Biochemist: The target is the biotin carboxyl carrier protein of acetyl-CoA carboxylase from the PVC group, possibly just one domain of it: MVGTFYKSPSPDADAYVKVGDSVDEGTVICIIEAMKVMNQIKADKSGVIQRILVDDATPVEFGQGLFVIA

The starting antibody Fv, numbered sequentially along each chain, is: VH: QVQLQESGPGLVKPSETLSLTCTVSGYPIDLKLISGWIRQPPGKGLEWIGSIYGPTMTSYNPSLKTRVTISVDTSKNQFSLKLSSVTAADTAVYYCARTDKGSPGSKKKKRFAFAIWGQGTMVTVSS VL: QSALTQPPSASGSPGQSVTISCTGTSSNIGGNDYVSWYQQHPGKAPKLMIYEVSKRPSGVPDRFSGSKSGNTASLTVSGLQAEDEADYYCSSYVSKGIFVFGGGTKLTVL

Co-folded model of the target and the binder:
Amino acid sequence: MVGTFYKSPSPDADAYVKVGDSVDEGTVICIIEAMKVMNQIKADKSGVIQRILVDDATPVEFGQGLFVIA
Amino acid sequence: QVQLQESGPGLVKPSETLSLTCTVSGYPIDLKLISGWIRQPPGKGLEWIGSIYGPTMTSYNPSLKTRVTISVDTSKNQFSLKLSSVTAADTAVYYCARTDKGSPGSKKKKRFAFAIWGQGTMVTVSS
Amino acid sequence: QSALTQPPSASGSPGQSVTISCTGTSSNIGGNDYVSWYQQHPGKAPKLMIYEVSKRPSGVPDRFSGSKSGNTASLTVSGLQAEDEADYYCSSYVSKGIFVFGGGTKLTVL
């Protein structure tokens, strides 16, 4: 287990993205917490969020897919 | 129905670490709810110590932040409080508490209020 | 110093109404809908009476009501009964996981 997926920066904030949103390379799309550091994760390509593969506040592993962007 | 129960030593020496566990029964810990610790010195009011959302997203009272750690152990269905370098001012009843789910169909999907409380445990800091 | 200011005490006779105030700022009360009220009897854990300014959890009687005007939230207890004698705390979820509590009000039923 590498970290924890969070779709927003706080319990009360809106998710960074939802299915149907357009994103560009560099758009912040989620947080991965690892070793007490809340890392902003950015889209690695432009496109539309087709699916979000993980649920909020769940563990994720190294290399695990998080989003489908097309 | 979900129940919360605090456990830990009732007496802690000055300068040591206060360590408490909240055991959740009746249902597995829901990581999409907020779990928190609140304390009450004898004869005084409630003080929020800190909270945790998910397994790792913590928030702490700024006055205690350097001394507080809150964690969750889903395998034991517990969340915990550690408060380091205690003094007599840390003598209090300590409560664990949890928020509840929002109503079905509500625009607000989370309630940000502590709906479920443990019975509280007295911790005395004394030599 | 509590972030939210409550009167230290309030009182009323059986059958009357009592209102307890909770004053804060625009960030924790005025512009914030996450205001809650807790009742605490001696030796017992707090019980949530009101959330989101004016909503009651299941099992809380409708003689407990909440409201807000400006930076002041209010808890009103109508049809006052002896068992309503307790300490009452307001609370706010400000943002980013941060909660604050008022200093508490001791309600006496005369």
């Amino acid at each position: 287990m590498v970290g924890t997926f969070y779709k927003s920066p706080s319990p009360d904030a809106d998710a960074y993205v939802k299915v149907g949103d357009s994103v560009d390379e560099g758009t912040v799309i989620c947080i991965i917490e690892a070793m007490k550091v809340m890392n902003q994760i950015k889209a690695d390509k432009s496109g539309v969020i087709q699916r979000i593969l993980v649920d909020d506040a769940t563990p994720v592993e190294f290399g695990q897919g998080l989003f489908v962007i097309a | 129905q979900v129940q919360l129960q605090e456990s830990g030593p009732g007496l802690v020496k000055p300068s040591e670490t206060l360590s408490l566990t909240c055991t959740v029964s009746g249902y597995p810990i829901d990581l999409k709810l907020i779990s928190g610790w609140i304390r009450q010195p004898p004869g005084k009011g409630l003080e929020w110590i800190g909270s945790i959302y998910g397994p790792t997203m913590t928030s702490y009272n700024p006055s205690l932040k350097t001394r507080v750690t809150i964690s969750v152990d889903t395998s034991k269905n517990q969340f915990s409080l550690k408060l380091s370098s205690v003094t007599a001012a840390d003598t209090a009843v300590y409560y664990c508490a949890r928020t509840d789910k929002g109503s079905p169909g509500s625009k607000k999907k989370k309630r940000f209020a502590f709906a479920i409380w443990g019975q509280g445990t007295m911790v005395t800091v004394s030599s | 110093q509590s972030a939210l200011t409550q009167p230290p005490s309030a009182s009323g006779s059986p059958g009357q109404s009592v209102t307890i105030s909770c004053t804060g700022t625009s960030s924790n009360i005025g512009g914030n809908d996450y205001v809650s009220w807790y009742q605490q009897h001696p030796g017992k854990a707090p019980k949530l009476m009101i959330y989101e300014v004016s909503k009651r959890p299941s099992g809380v009687p409708d003689r407990f009501s909440g409201s807000k005007s400006g930076n002041t939230a209010s808890l009103t207890v109508s049809g006052l009964q002896a068992e309503d004698e307790a300490d009452y705390y307001c609370s706010s979820y400000v943002s980013k996981g941060i909660f604050v509590f008022g200093g508490g009000t001791k309600l006496t039923v005369l």

Structural biologist: Every structure and binding effect here is a computed prediction, and nothing is measured.

Biochemist: With H: and L: marking the antibody's heavy and light chains, and target residues left unprefixed, what does H:A113D do?

Structural biologist: H:A113 sits in CDR-H3 and has no lasting contact with the target. The change is predicted to be advantageous, so this mutant becomes the running best. The aspartate does not engage the target either, leaving the gain unexplained by contacts.

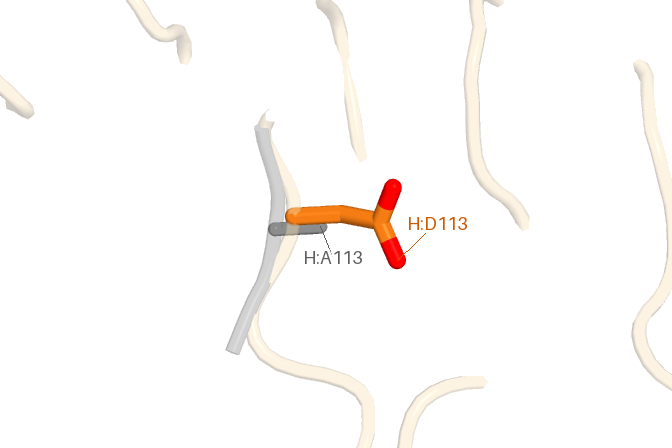
Close-up of H:A113D with the old side chain gray and the new one orange; target residues, blue in these close-ups, are too distant to appear. Throughout, dashed lines are the polar contacts of just the one model drawn; the text follows the consensus of the predictions, so the two can differ.

Biochemist: Keeping that aspartate, what about H:S35W in CDR-H1?

Structural biologist: The serine makes no regular target contact. This mutant underperforms in silico and is dropped. Tryptophan adds considerable bulk without gaining a partner on the target, but the contacts do not reveal why it does worse.

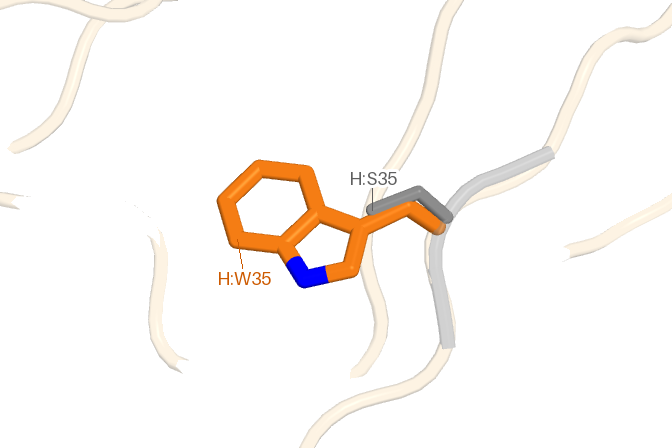
Close-up of H:S35W, with no target residue near enough to draw.

Biochemist: And the combination H:S35W + H:G105S + L:G97L?

Structural biologist: Neither H:S35 nor H:G105, in CDR-H3, holds the target, while L:G97 in CDR-L3 grazes P11 and D12. Together the changes are expected to enhance affinity, and all three enter the running best. L:L97 now rests against P11, although H:M57 loses its own contact with that proline. The new heavy-chain residues remain uninvolved with the target. Leucine suits a nonpolar proline ring and may help, but no mutant tests it alone. Since H:S35W was unfavorable by itself, it may depend on its companions or simply be carried by them.

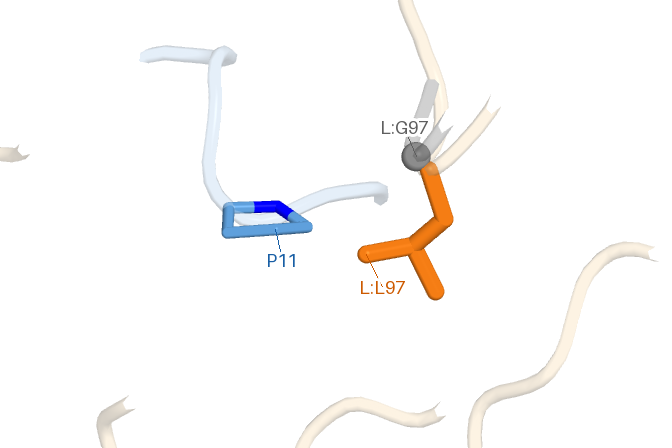
Close-up of L:G97L with target residue P11.

Biochemist: How does H:Y53F + H:G54A + H:F112V fare?

Structural biologist: In CDR-H2, H:Y53 lies against Y6 and P11 and hydrogen-bonds to D56, while H:G54 just brushes Y6 and A57. H:F112 in CDR-H3 covers P11 and D12. The mutant is predicted to be severely damaging, and no reliable binding arrangement emerges. Phenylalanine lacks the hydroxyl that could bond to D56, alanine adds bulk close to the target, and valine offers less surface than an aromatic ring. Any of these could be responsible.

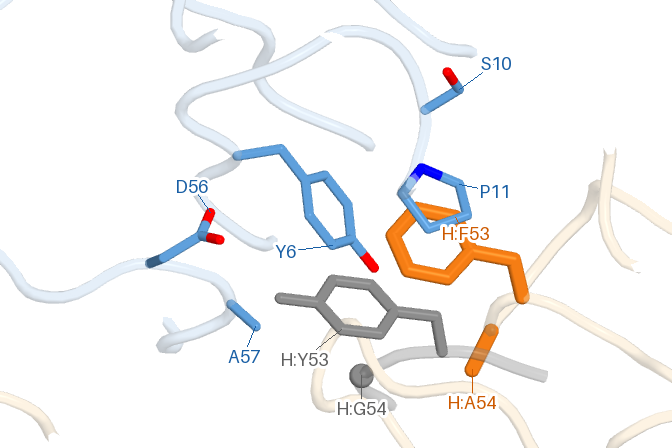
Close-up of H:Y53F and H:G54A with target residues Y6, S10, P11, D56 and A57.

Biochemist: What happens with H:A115G?

Structural biologist: This CDR-H3 alanine has no persistent partner on the target. Glycine is predicted to be tolerated, leaving things about level, so the running best stands. It makes no lasting contact either, which suggests the missing methyl group matters little to the interface.

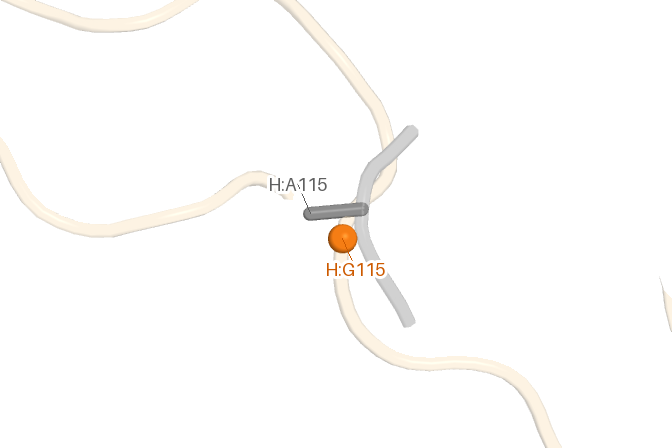
Close-up of H:A115G, with no target residue in drawing range.

Biochemist: What comes of H:Y53A + L:Y93R + L:S95A?

Structural biologist: H:Y53 spans Y6, P11 and D56. In CDR-L3, L:Y93 leans on D12 and hydrogen-bonds to it, and L:S95 skims the same aspartate. This mutant underperforms badly in silico, and its position on the target is uncertain. Arginine might seem a natural partner for D12, but a salt bridge needs the right geometry as well as opposite charges. Losing both tyrosines probably removes shape complementarity and hydrogen bonds together, though the individual effects cannot be separated.

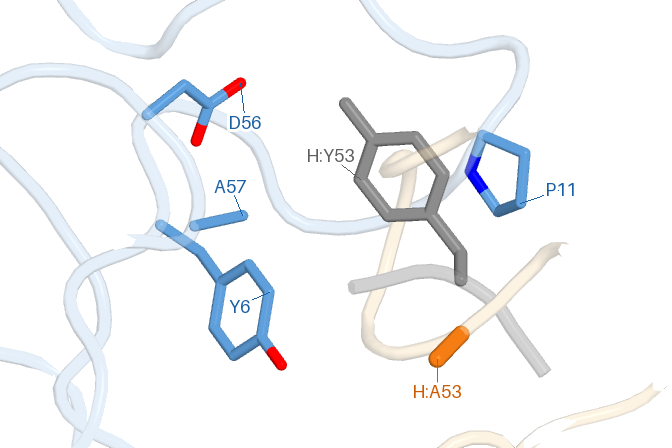
Close-up of H:Y53A with target residues Y6, P11, D56 and A57.

Biochemist: How about H:T56L + L:L97A?

Structural biologist: H:T56 in CDR-H2 hydrogen-bonds to Y6 and E33, sits snugly against E33, and also bonds to Y6 through its backbone. L:L97 contacts P11. The pair is expected to reduce affinity sharply, with no dependable model of the complex. Leucine cannot replace threonine's hydroxyl beside an acidic residue, and alanine has less reach toward P11, so either change could contribute.

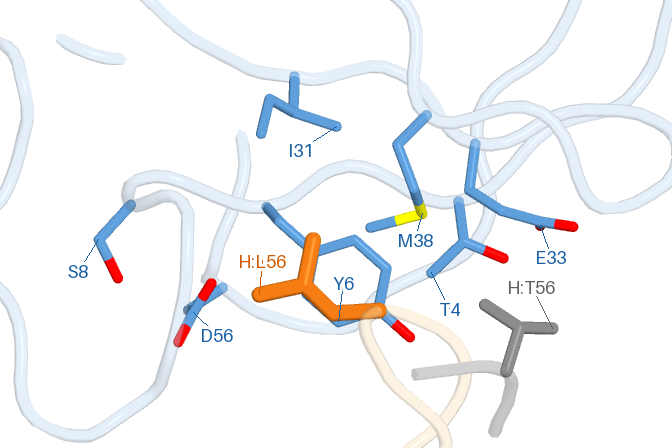
Close-up of H:T56L laid onto the earlier design's pose, with target residues including Y6, E33 and M38.

Biochemist: Does H:K107S make a difference?

Structural biologist: H:K107 belongs to a lysine-rich stretch of CDR-H3 and forms no stable target contact. The mutant performs about as well as the running best in silico and is not kept. Serine finds no partner either, so this particular positive charge appears dispensable.

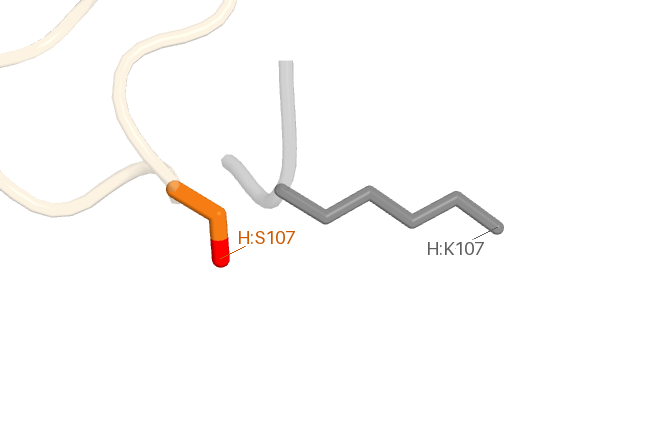
Close-up of H:K107S, with no target residue close enough to show.

Biochemist: And H:G102A, in the same loop?

Structural biologist: That glycine also stays clear of regular contact. Alanine is predicted to be tolerated, without enough benefit to be adopted. It does not engage the target, and the loop seems able to accommodate its methyl group.

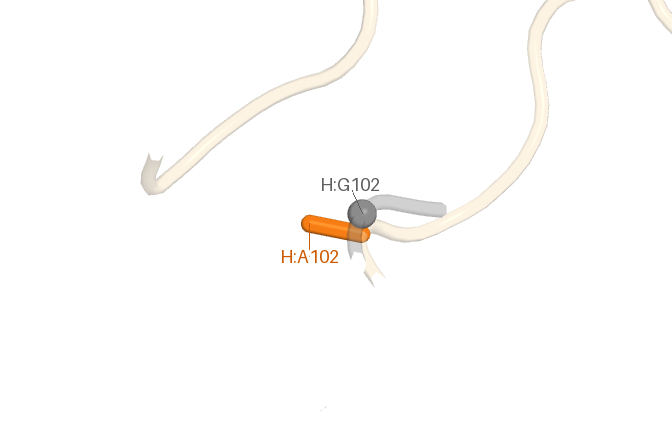
Close-up of H:G102A, with no target residue nearby to draw.

Biochemist: What is the prediction for H:K32R + H:M57L + L:K96T?

Structural biologist: H:K32 in CDR-H1 forms a salt bridge with D55. H:M57 in CDR-H2 nestles among Y6, P9, S10 and M38, with a backbone hydrogen bond to Y6. L:K96 in CDR-L3 lies along S10 and bonds to D12 through its backbone. The combination is predicted to be highly damaging, and the antibody cannot be placed with confidence. Arginine keeps the charge and leucine the hydrophobicity, but both alter shape, and threonine is much shorter than lysine. Branched leucine may fit poorly where flexible methionine did, although no single change can be blamed.

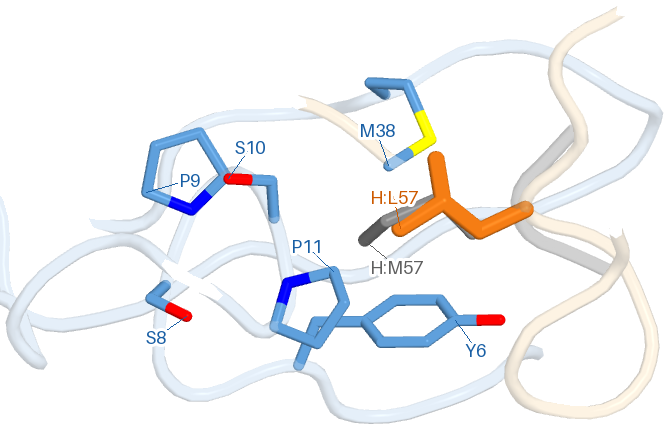
Close-up of H:M57L with target residues Y6, S8, P9, S10, P11 and M38.

Biochemist: What does H:G54S do by itself?

Structural biologist: The glycine makes only glancing contact with Y6 and A57. Even so, serine is expected to reduce affinity greatly, and no trustworthy bound structure results. There may be no room for a side chain, or the loop may need a backbone conformation that favors glycine. Either explanation also fits the earlier mutant containing H:G54A.

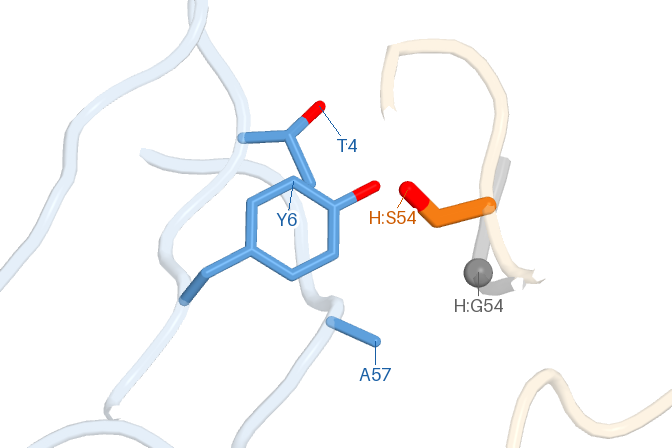
Close-up of H:G54S laid onto the earlier design's pose, with target residues T4, Y6 and A57.

Biochemist: Where does H:P55F + H:T56K + H:F112Y land?

Structural biologist: H:P55 in CDR-H2 fits against T4 and A57, H:T56 bonds to Y6 and E33, and H:F112 lies over P11 and D12. In silico the mutant underperforms by a wide margin, with its binding mode unresolved. Lysine could complement E33 in charge, but may be too long for threonine's place. Phenylalanine replaces a compact, rigid proline, and tyrosine adds a hydroxyl to a contact surface. Their shares in the loss are unknown.

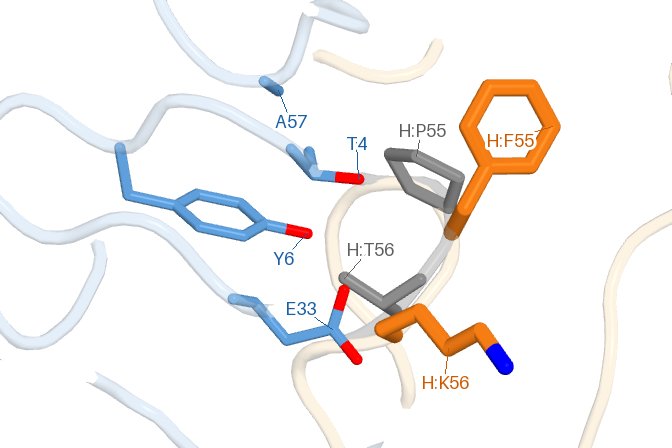
Close-up of H:T56K and H:P55F laid onto the earlier design's pose, with target residues T4, Y6, E33 and A57.

Biochemist: And H:P55I alone?

Structural biologist: This replaces the proline touching T4 and A57 with another nonpolar residue. It is predicted to be strongly damaging. H:I55 gains a backbone hydrogen bond to Y6 but loses the contacts with T4 and A57. I infer that proline's compact shape and backbone restraint matter more than hydrophobicity, which is consistent with the mutant containing H:P55F.

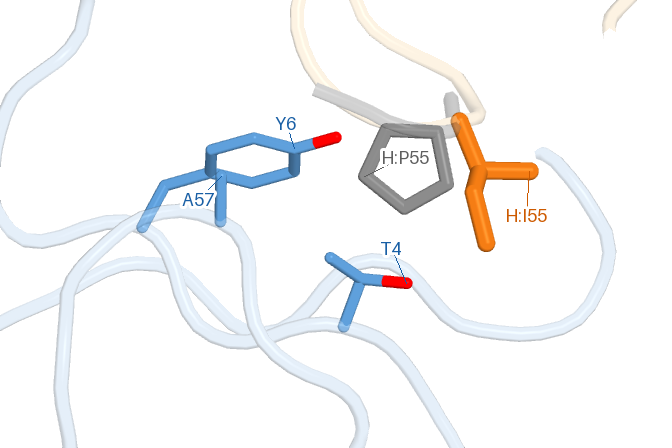
Close-up of H:P55I with target residues T4, Y6 and A57.

Biochemist: What about H:Y53V + H:T56Y + L:S95P?

Structural biologist: H:Y53 contacts Y6, P11 and D56, H:T56 engages Y6 and E33, and L:S95 only grazes D12. The set is expected to reduce affinity steeply, and the modelled complex is too uncertain to read contacts from. Valine gives up the ring and hydroxyl, tyrosine may crowd threonine's site, and proline could distort CDR-L3. None is tested separately.

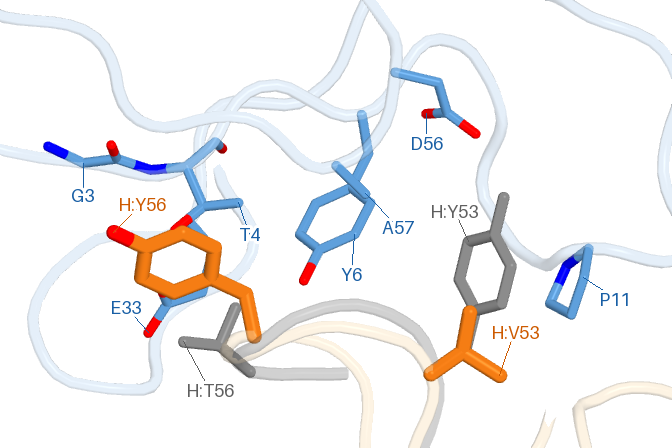
Close-up of H:T56Y and H:Y53V laid onto the earlier design's pose, with target residues including Y6, P11, E33 and D56.

Biochemist: How does H:I29Y + L:N28D compare with the running best?

Structural biologist: H:I29 in CDR-H1 and L:N28 in CDR-L1 both lack sustained target contact. The mutant outperforms in silico, and both changes are kept. Neither new residue engages the target, so the contacts cannot explain the gain or assign it to one change.

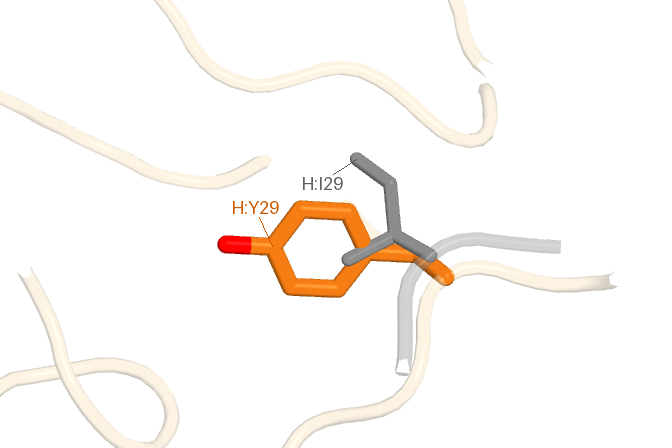
Close-up of H:I29Y, with no target residue near enough to appear.

Biochemist: Which design is best overall, then?

Structural biologist: That one, carrying H:I29Y + H:S35W + H:G105S + H:A113D + L:N28D + L:G97L. It far outperforms the start in silico, and its interface is predicted with confidence. Its sequence is: VH: QVQLQESGPGLVKPSETLSLTCTVSGYPYDLKLIWGWIRQPPGKGLEWIGSIYGPTMTSYNPSLKTRVTISVDTSKNQFSLKLSSVTAADTAVYYCARTDKGSPSSKKKKRFDFAIWGQGTMVTVSS VL: QSALTQPPSASGSPGQSVTISCTGTSSDIGGNDYVSWYQQHPGKAPKLMIYEVSKRPSGVPDRFSGSKSGNTASLTVSGLQAEDEADYYCSSYVSKLIFVFGGGTKLTVL

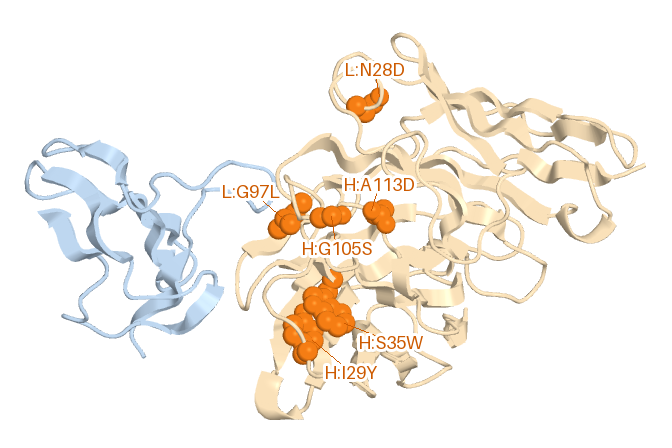
The whole final complex, with the target pale blue, the binder pale orange and side chains that differ from the start as orange spheres.

Biochemist: What does this target want from a binder?

Structural biologist: The predictions favor keeping CDR-H2 intact. That means an aromatic ring with a hydroxyl at H:Y53 for Y6, P11 and D56, glycine at H:G54, and compact proline at H:P55 against T4 and A57. H:T56 supplies a small hydrogen-bonding side chain for Y6 and E33, and H:M57 a flexible nonpolar one among Y6, P9, S10 and M38.

They also favor surrounding P11 with nonpolar surface from H:I34, H:F112, L:L97 and H:K110, presumably through the lysine's hydrocarbon stem. The target's aspartates take polar partners: positive H:K32 for D55, and L:Y93 and the backbone of L:K96 for D12.

The clearest things to avoid are replacing H:G54 or H:P55, since each change tested alone there is predicted to be very costly. Swapping several contact residues at once also fares poorly, though it says less about each one. The predicted gains come from mutants that leave this core in place and alter its edge or positions outside it.